Mutating a minibinder against a Streptomyces acyl-CoA dehydrogenase family protein

The target was an acyl-CoA dehydrogenase family protein from Streptomyces, possibly a single domain of it. Its site combined a helical surface with a loop near the end of the chain.

Target sequence: MDFAFGEEDEAFRTEARSWLAGHAGSGWERRAWERVLGKAGWIGLGWGEGGYGNRTATLTQQVVWAEEYARSGAPPRSGHIGEKLLAPTLLAHGSAEQKARFLPPIASGEELWSQ

Starting binder: SEEEEFRAAAALIERIAEERGRPAVVLPLGGPGSPPFVLFLAMSDDEAAARIEFDSLEELKEFARRLASQ

Predicted structure:
């Protein structure tokens, strides 16, 4: 099945590809790479809500990011529990205070919730 | 109330974990003060991050007491 990619999706691809080409490489320490990603807003694309230092992205754009990340040679991601488990749970069930306390350090890559 | 008891147990767990270098949060998946509950613990030098579920307020309170006694 083909995704229907519009001009916004291709602009997003161009930005993601360019950013990854300029920053990805072998030899990154994993914690350092997460901070580089977070500073640029790439952690938390799928949260459905911005304002924590994360970019927002449509489902199509999240697919584009995954494709470009895989092509880039960037290190495997760290912090899966934080970004993929804790953050969605906070967004669904957390207080405003809990979201403000925990989501920004996950988005910035400063606090890794890793296995 | 059950909500107040939840908040007290959750706050105790979160405080003790934080004092031990592990940021933590307890969330009521059933709505305010309502089970099931989930605890997230951040990684430390010695332990990976963890996700622990509790099916009842009583289980959460027992966990809080055990943690406090360590």
């Amino acid at each position: 099945m083909d995704f229907a990619f519009g001009e916004e999706d291709e602009a997003f691809r161009t930005e993601a590809r360019s950013w990854l080409a300029g920053h990805a490489g072998s030899g990154w320490e994993r914690r350092a790479w997460e901070r580089v990603l977070g500073k640029a807003g790439w952690i938390g694309l799928g949260w459905g809500e911005g304002g924590y230092g994360n970019r927002t992205a449509t489902l199509t754009q999240q697919v584009v990011w995954a494709e470009e990340y895989a092509r880039s040679g960037a290190p495997p991601r760290s912090g899966h529990i934080g970004e993929k488990l804790l953050a969605p749970t906070l967004l669904a069930h957390g207080s405003a205070e809990q979201k403000a306390r925990f989501l920004p350090p996950i988005a910035s890559g400063e606090e890794l919730w890793s296995q | 109330s059950e909500e107040e008891e939840f908040r007290a147990a959750a706050a105790l767990i979160e405080r003790i974990a934080e004092e031990r270098g592990r940021p933590a949060v307890v969330l009521p998946l059933g709505g305010p003060g309502s089970p099931p509950f989930v605890l997230f613990l951040a990684m430390s030098d010695d332990e990976a991050a963890a996700r622990i579920e509790f099916d009842s307020l009583e289980e959460l309170k027992e966990f809080a007491r055990r943690l406090a006694s360590q």

The structures and effects reported here are a model's predictions, plausible but never measured. Each mutant was made from, and compared with, the best binder so far, called the incumbent.

1. A42K+A48G. Binder A42, on strand 2, lay against target W113, and loop residue A48 against target Q115. Predicted binding improved, and the mutant became the incumbent. K42 reached target E111 as well as W113, while G48 only grazed the target. Binder E14 and the V26 backbone gained hydrogen bonds to target Q98, though F40 and M43 lost some packing. A lysine may suit the acidic E111, but neither mutation was tested alone.

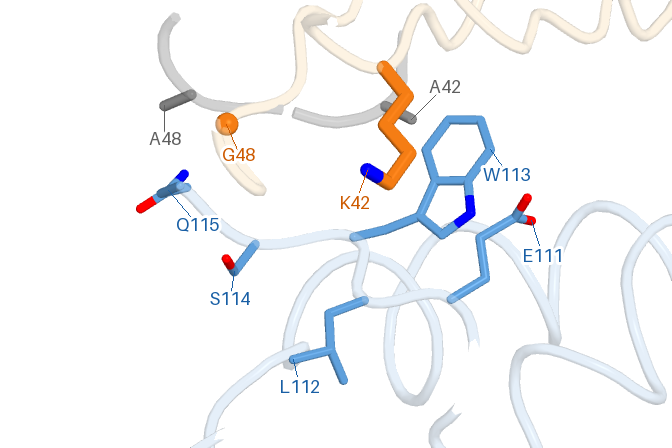
A42K+A48G beside target E111, W113 and Q115, with old side chains gray, new ones orange and target residues blue. Throughout, dashed lines are the polar contacts of just the one model drawn; the description keeps to bonds found in a majority of the models.

2. V25I+E47M. Binder V25, on strand 1, packed against target L86, Q98 and F102, while loop residue E47 skimmed target S114 and Q115. The pair likely made a much looser binder than the incumbent. I25 traded target Q98 for W113, M47 stayed peripheral, and binder K42 lost target E111. The larger isoleucine may have fitted poorly, though removing the charge at 47 could also have mattered.

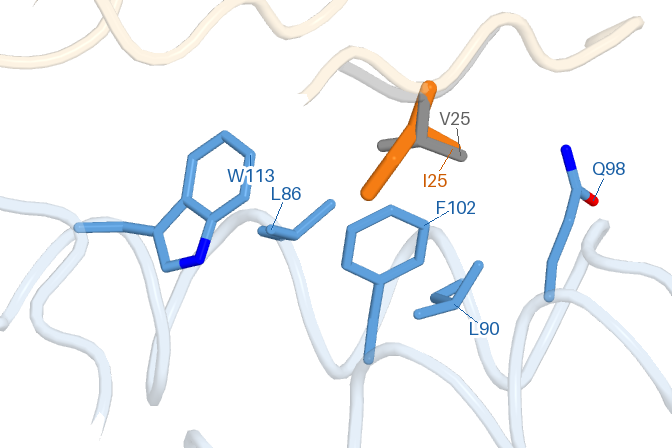
V25I among target L86, Q98, F102 and W113.

3. V25L+L27M+L41P. Binder V25 and L27 sat on the target helices, L27 against T89, L90 and H93, while L41 brushed target W113. Predicted binding went sharply down. No reliable placement emerged, so contacts could not explain it. Proline lacks a backbone NH and may have disrupted strand 2.

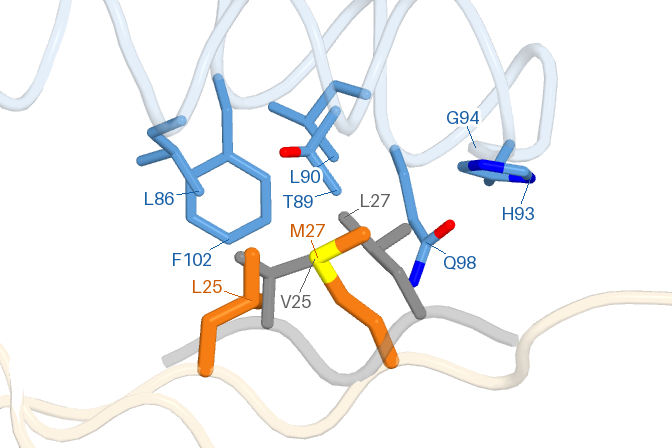
V25L and L27M by target L86, T89, L90, H93 and F102.

4. E47D+A49M. Binder E47 had hardly met the target, and A49, on strand 3, shared a backbone hydrogen bond with target S114. In the model, the pair appeared to compromise binding. Yet D47 formed salt bridges with target R30 and R31, packed against L112 and hydrogen-bonded to S114. M49 kept its backbone bond and added target I81 and W113, while binder V25 lost target L86. The bulky methionine may have pushed the sheet out of position.

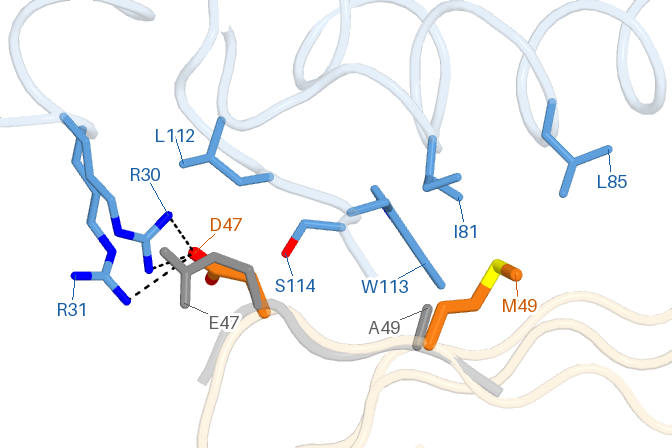
E47D+A49M near target R30, R31, I81, W113 and S114.

5. L27F+E47Q. Binder L27 rested on target T89, L90 and H93, and E47 lay at the interface's edge. The mutant was predicted to be less able to bind. F27 added target L86, but binder V25 lost that contact, and the hydrogen bonds from binder E14 and V26 to target Q98 disappeared. Q47 held no lasting contact. The ring may have crowded its neighbours on strand 1.

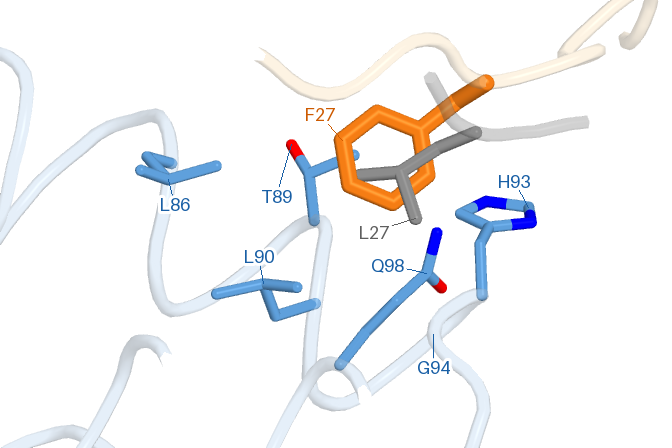
L27F against target L86, T89, L90 and H93.

6. L27T+L41Y. Binder L27 again started on target T89, L90 and H93, with L41 just grazing target W113. The incumbent was expected to remain the better binder. T27 lost target L90, the binder P28 backbone lost its hydrogen bond to target H93, and Y41 stayed marginal. A short, polar threonine probably covered this nonpolar patch less well.

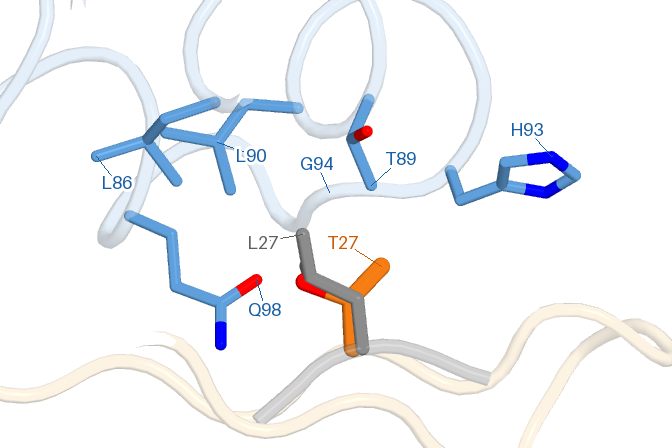
L27T beside target T89, L90 and H93.

7. E14L+A24V. Binder E14, on helix 1, hydrogen-bonded to target Q98, and A24, on strand 1, skimmed target F102 and W113. Predicted binding was essentially unaffected, and the incumbent stayed. L14 left the target and V24 added little. Binder V25 and V26 lost target Q98, and binder E18 lost a salt bridge to target R101, but binder F40 regained target I81 and W113. These changes may have cancelled out.

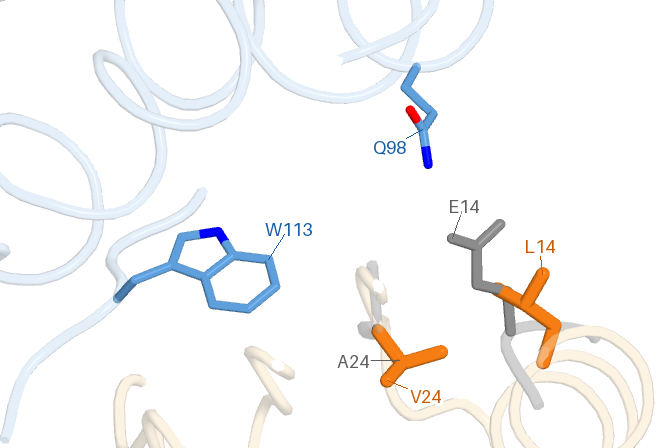
E14L+A24V with target Q98 and W113.

8. A24V+L41T+D46E. Binder A24 and L41 made only glancing contacts, whereas loop residue D46 formed a salt bridge with target R30. The mutant was likely a far looser binder. It could not be placed with confidence. Since A24V had been tolerated in mutant 7, suspicion fell on threonine at 41 or the longer acid at 46.

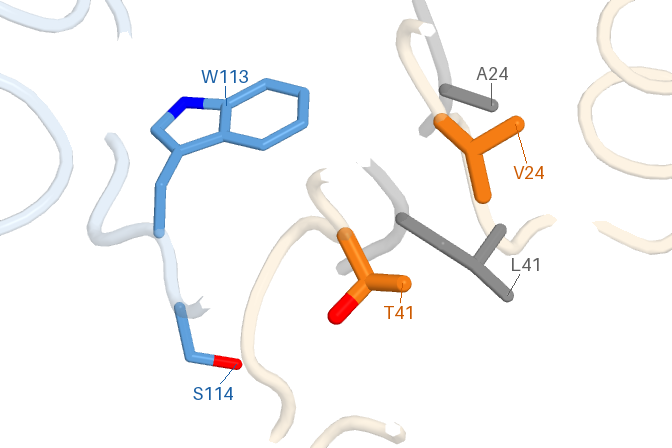
A24V and L41T near target W113 and S114.

9. F40I+L41M. Binder F40, on strand 2, covered target L85, L86 and T89, and L41 brushed target W113. Computed binding fell steeply. I40 kept only target L86, which binder V25 lost, and M41 remained marginal. Isoleucine probably could not span the helical surface as the broad aromatic ring had.

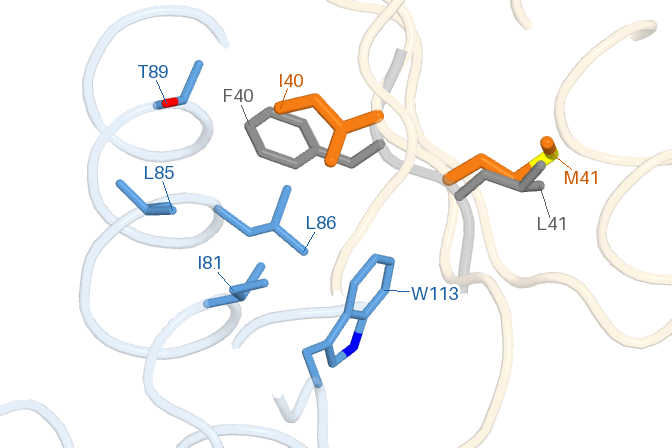
F40I+L41M by target L85, L86, T89 and W113.

10. V26I+P28Y. On strand 1, the backbones of binder V26 and P28 hydrogen-bonded to target Q98 and H93, respectively. The pair appeared to compromise predicted binding severely. I26 kept its bond, but Y28 only grazed target H93, and binder L27 lost that histidine too. Proline's rigidity may have held this stretch in the shape that engaged H93.

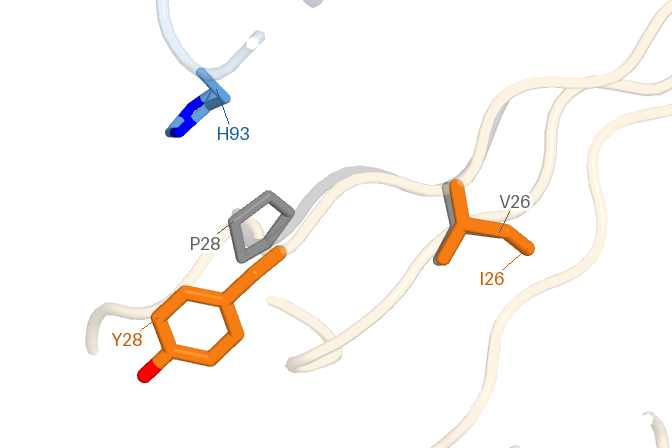
V26I+P28Y near target H93.

11. G31Y+L41K+K42L. Binder loop residue G31 skimmed target H93, L41 skimmed target W113, and K42 lay against target E111 and W113. The mutant was predicted to be much less able to bind. The binder shifted: Y31 had no stable contact, K41 made a backbone hydrogen bond with target S114, and L42 kept the lysine's partners. Binder V25 and V26 lost target Q98. Losing glycine's flexibility or moving the charge might have caused the displacement.

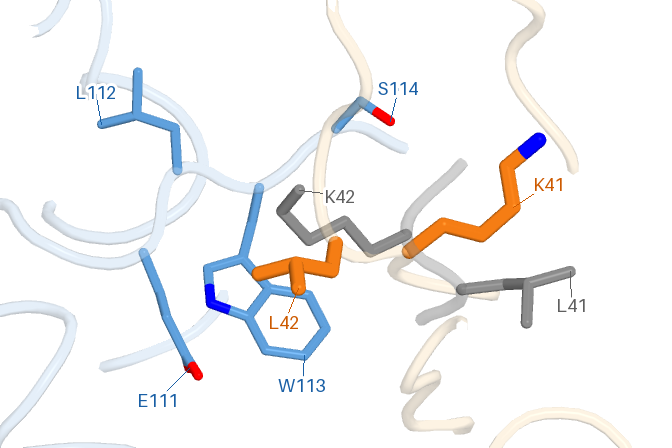
L41K and K42L along target E111, L112, W113 and S114.

12. E14L+K42T+A49H. Binder E14 bonded to target Q98, K42 lay against target E111 and W113, and the A49 backbone paired with target S114. The incumbent was expected to remain by far the better binder. The model found no trustworthy arrangement. With E14L tolerated in mutant 7, the shortened side chain at 42 or the enlarged one at 49 seemed likelier causes.

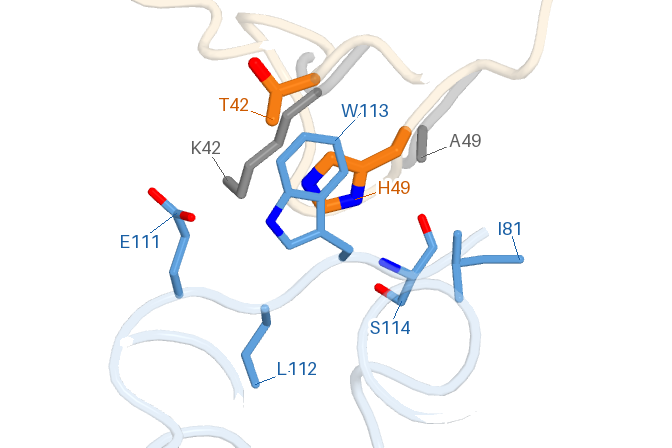
K42T and A49H, laid onto the incumbent's pose, near target I81, E111, W113 and S114.

13. I13V+V25P. Binder I13, on helix 1, had no regular target contact, while V25 packed against target L86, Q98 and F102. Predicted binding suffered. V13 stayed clear of the target, and P25 exchanged target Q98 for W113, as I25 had. Binder P23 and P28 gained some packing, but proline may have distorted strand 1.

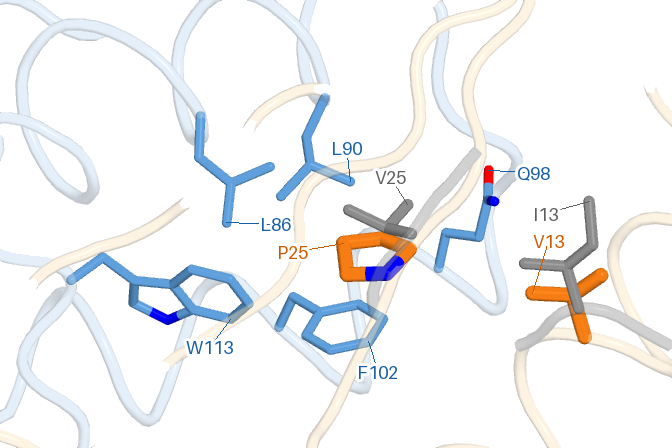
I13V+V25P with target L86, Q98, F102 and W113.

14. E47D+G48S. Binder loop residues E47 and G48 both lightly touched target S114 and Q115. The pair likely made a tighter binder, and it became the incumbent. D47 formed a salt bridge with target R31, packed against L112 and paired its backbone with S114, while S48 stayed peripheral. Binder K42 gave up target E111 for a hydrogen bond to the L112 backbone, and binder F40 regained target I81 and W113. The shorter acid apparently fitted this corner, which pointed to A49M as the liability in mutant 4, though serine may also have helped here.

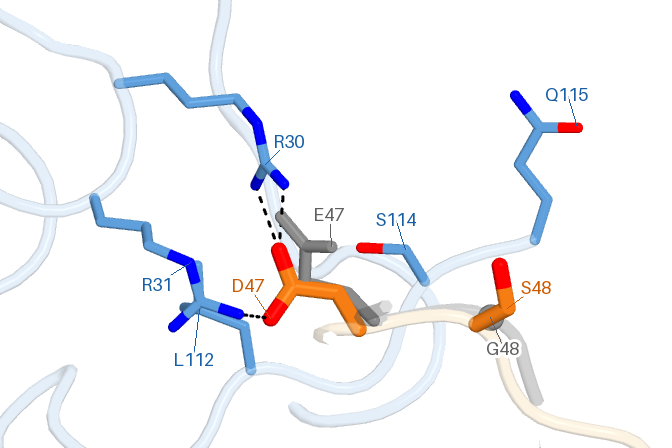
E47D+G48S beside target R30, R31, L112 and S114.

15. L41M. Binder L41 made only a glancing contact with target W113. Predicted binding went up, and the mutation was carried forward. M41 touched the target just as lightly, so contacts did not explain the gain. The result did suggest that F40I had caused the drop in mutant 9.

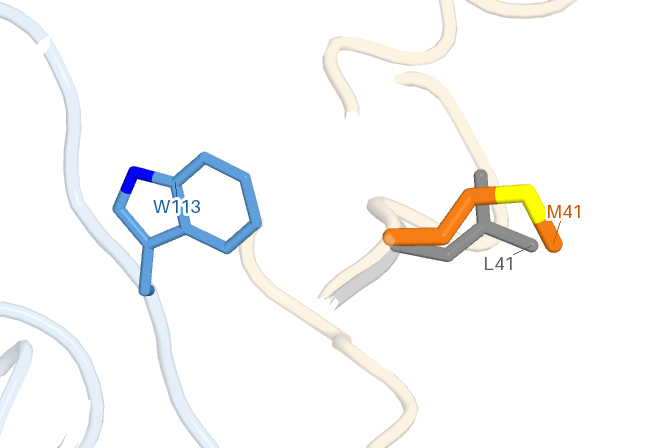
L41M next to target W113.

16. G33A+E62D+L67F. Binder G33, in a loop, and E62 and L67, on helix 2, had no persistent target contacts. The trio appeared to boost computed binding and was kept. The new residues also stayed off the target, while binder E14, E18 and L27 lost target Q98, R101 and H93, respectively. Contacts offered no explanation, though an effect on the binder's own fold was possible.

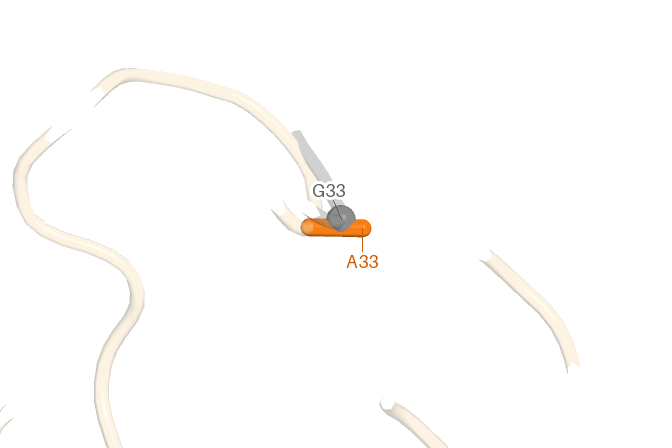
G33A, with no target residue close enough to be drawn.

Mutant 16 was the best design overall, with a confidently modelled interface and predicted binding far better than at the start. It carried G33A, L41M, A42K, E47D, A48S, E62D and L67F.

Final binder: SEEEEFRAAAALIERIAEERGRPAVVLPLGGPASPPFVLFMKMSDDDSAARIEFDSLEELKDFARRFASQ

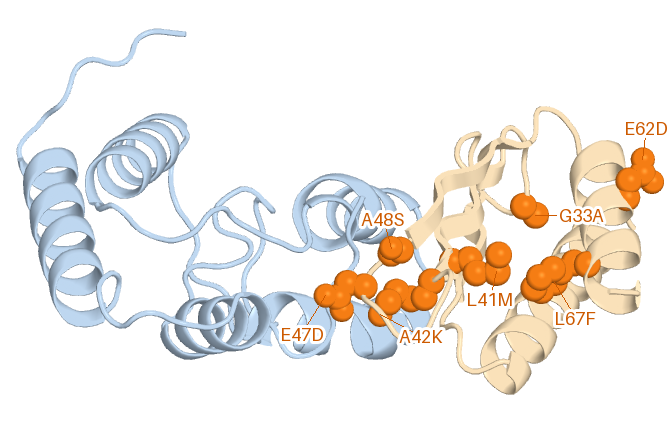
The final complex, with the target pale blue, the binder pale orange and side chains that differ from the start as orange spheres.

Against the target's helices, the predictions favored a closely fitted nonpolar face: a compact valine at binder 25 on target Q98 and F102, leucine at 27 on target T89 and L90, and an aromatic ring at 40 across target I81, L85, L86, T89 and W113. Binder P28 and L29 engaged target H93, and binder P23 lay on target W113.

Along the target's loop and nearby arginines, they favored lysine at binder 42, bonding to the target L112 backbone, and a short acid at 47 for target R30 and R31. A small alanine at 49 and the backbone at 47 both paired with target S114. Methionine was preferred to leucine at 41, for reasons that remained unclear.

The predictions argued against resizing binder 25, 27 or 40, adding bulk at 49, introducing proline into the strands, or replacing P28, although each of these was tested only alongside other mutations. The polar contacts of binder E14 and E18 appeared dispensable, and extra contacts alone did not ensure better predicted binding.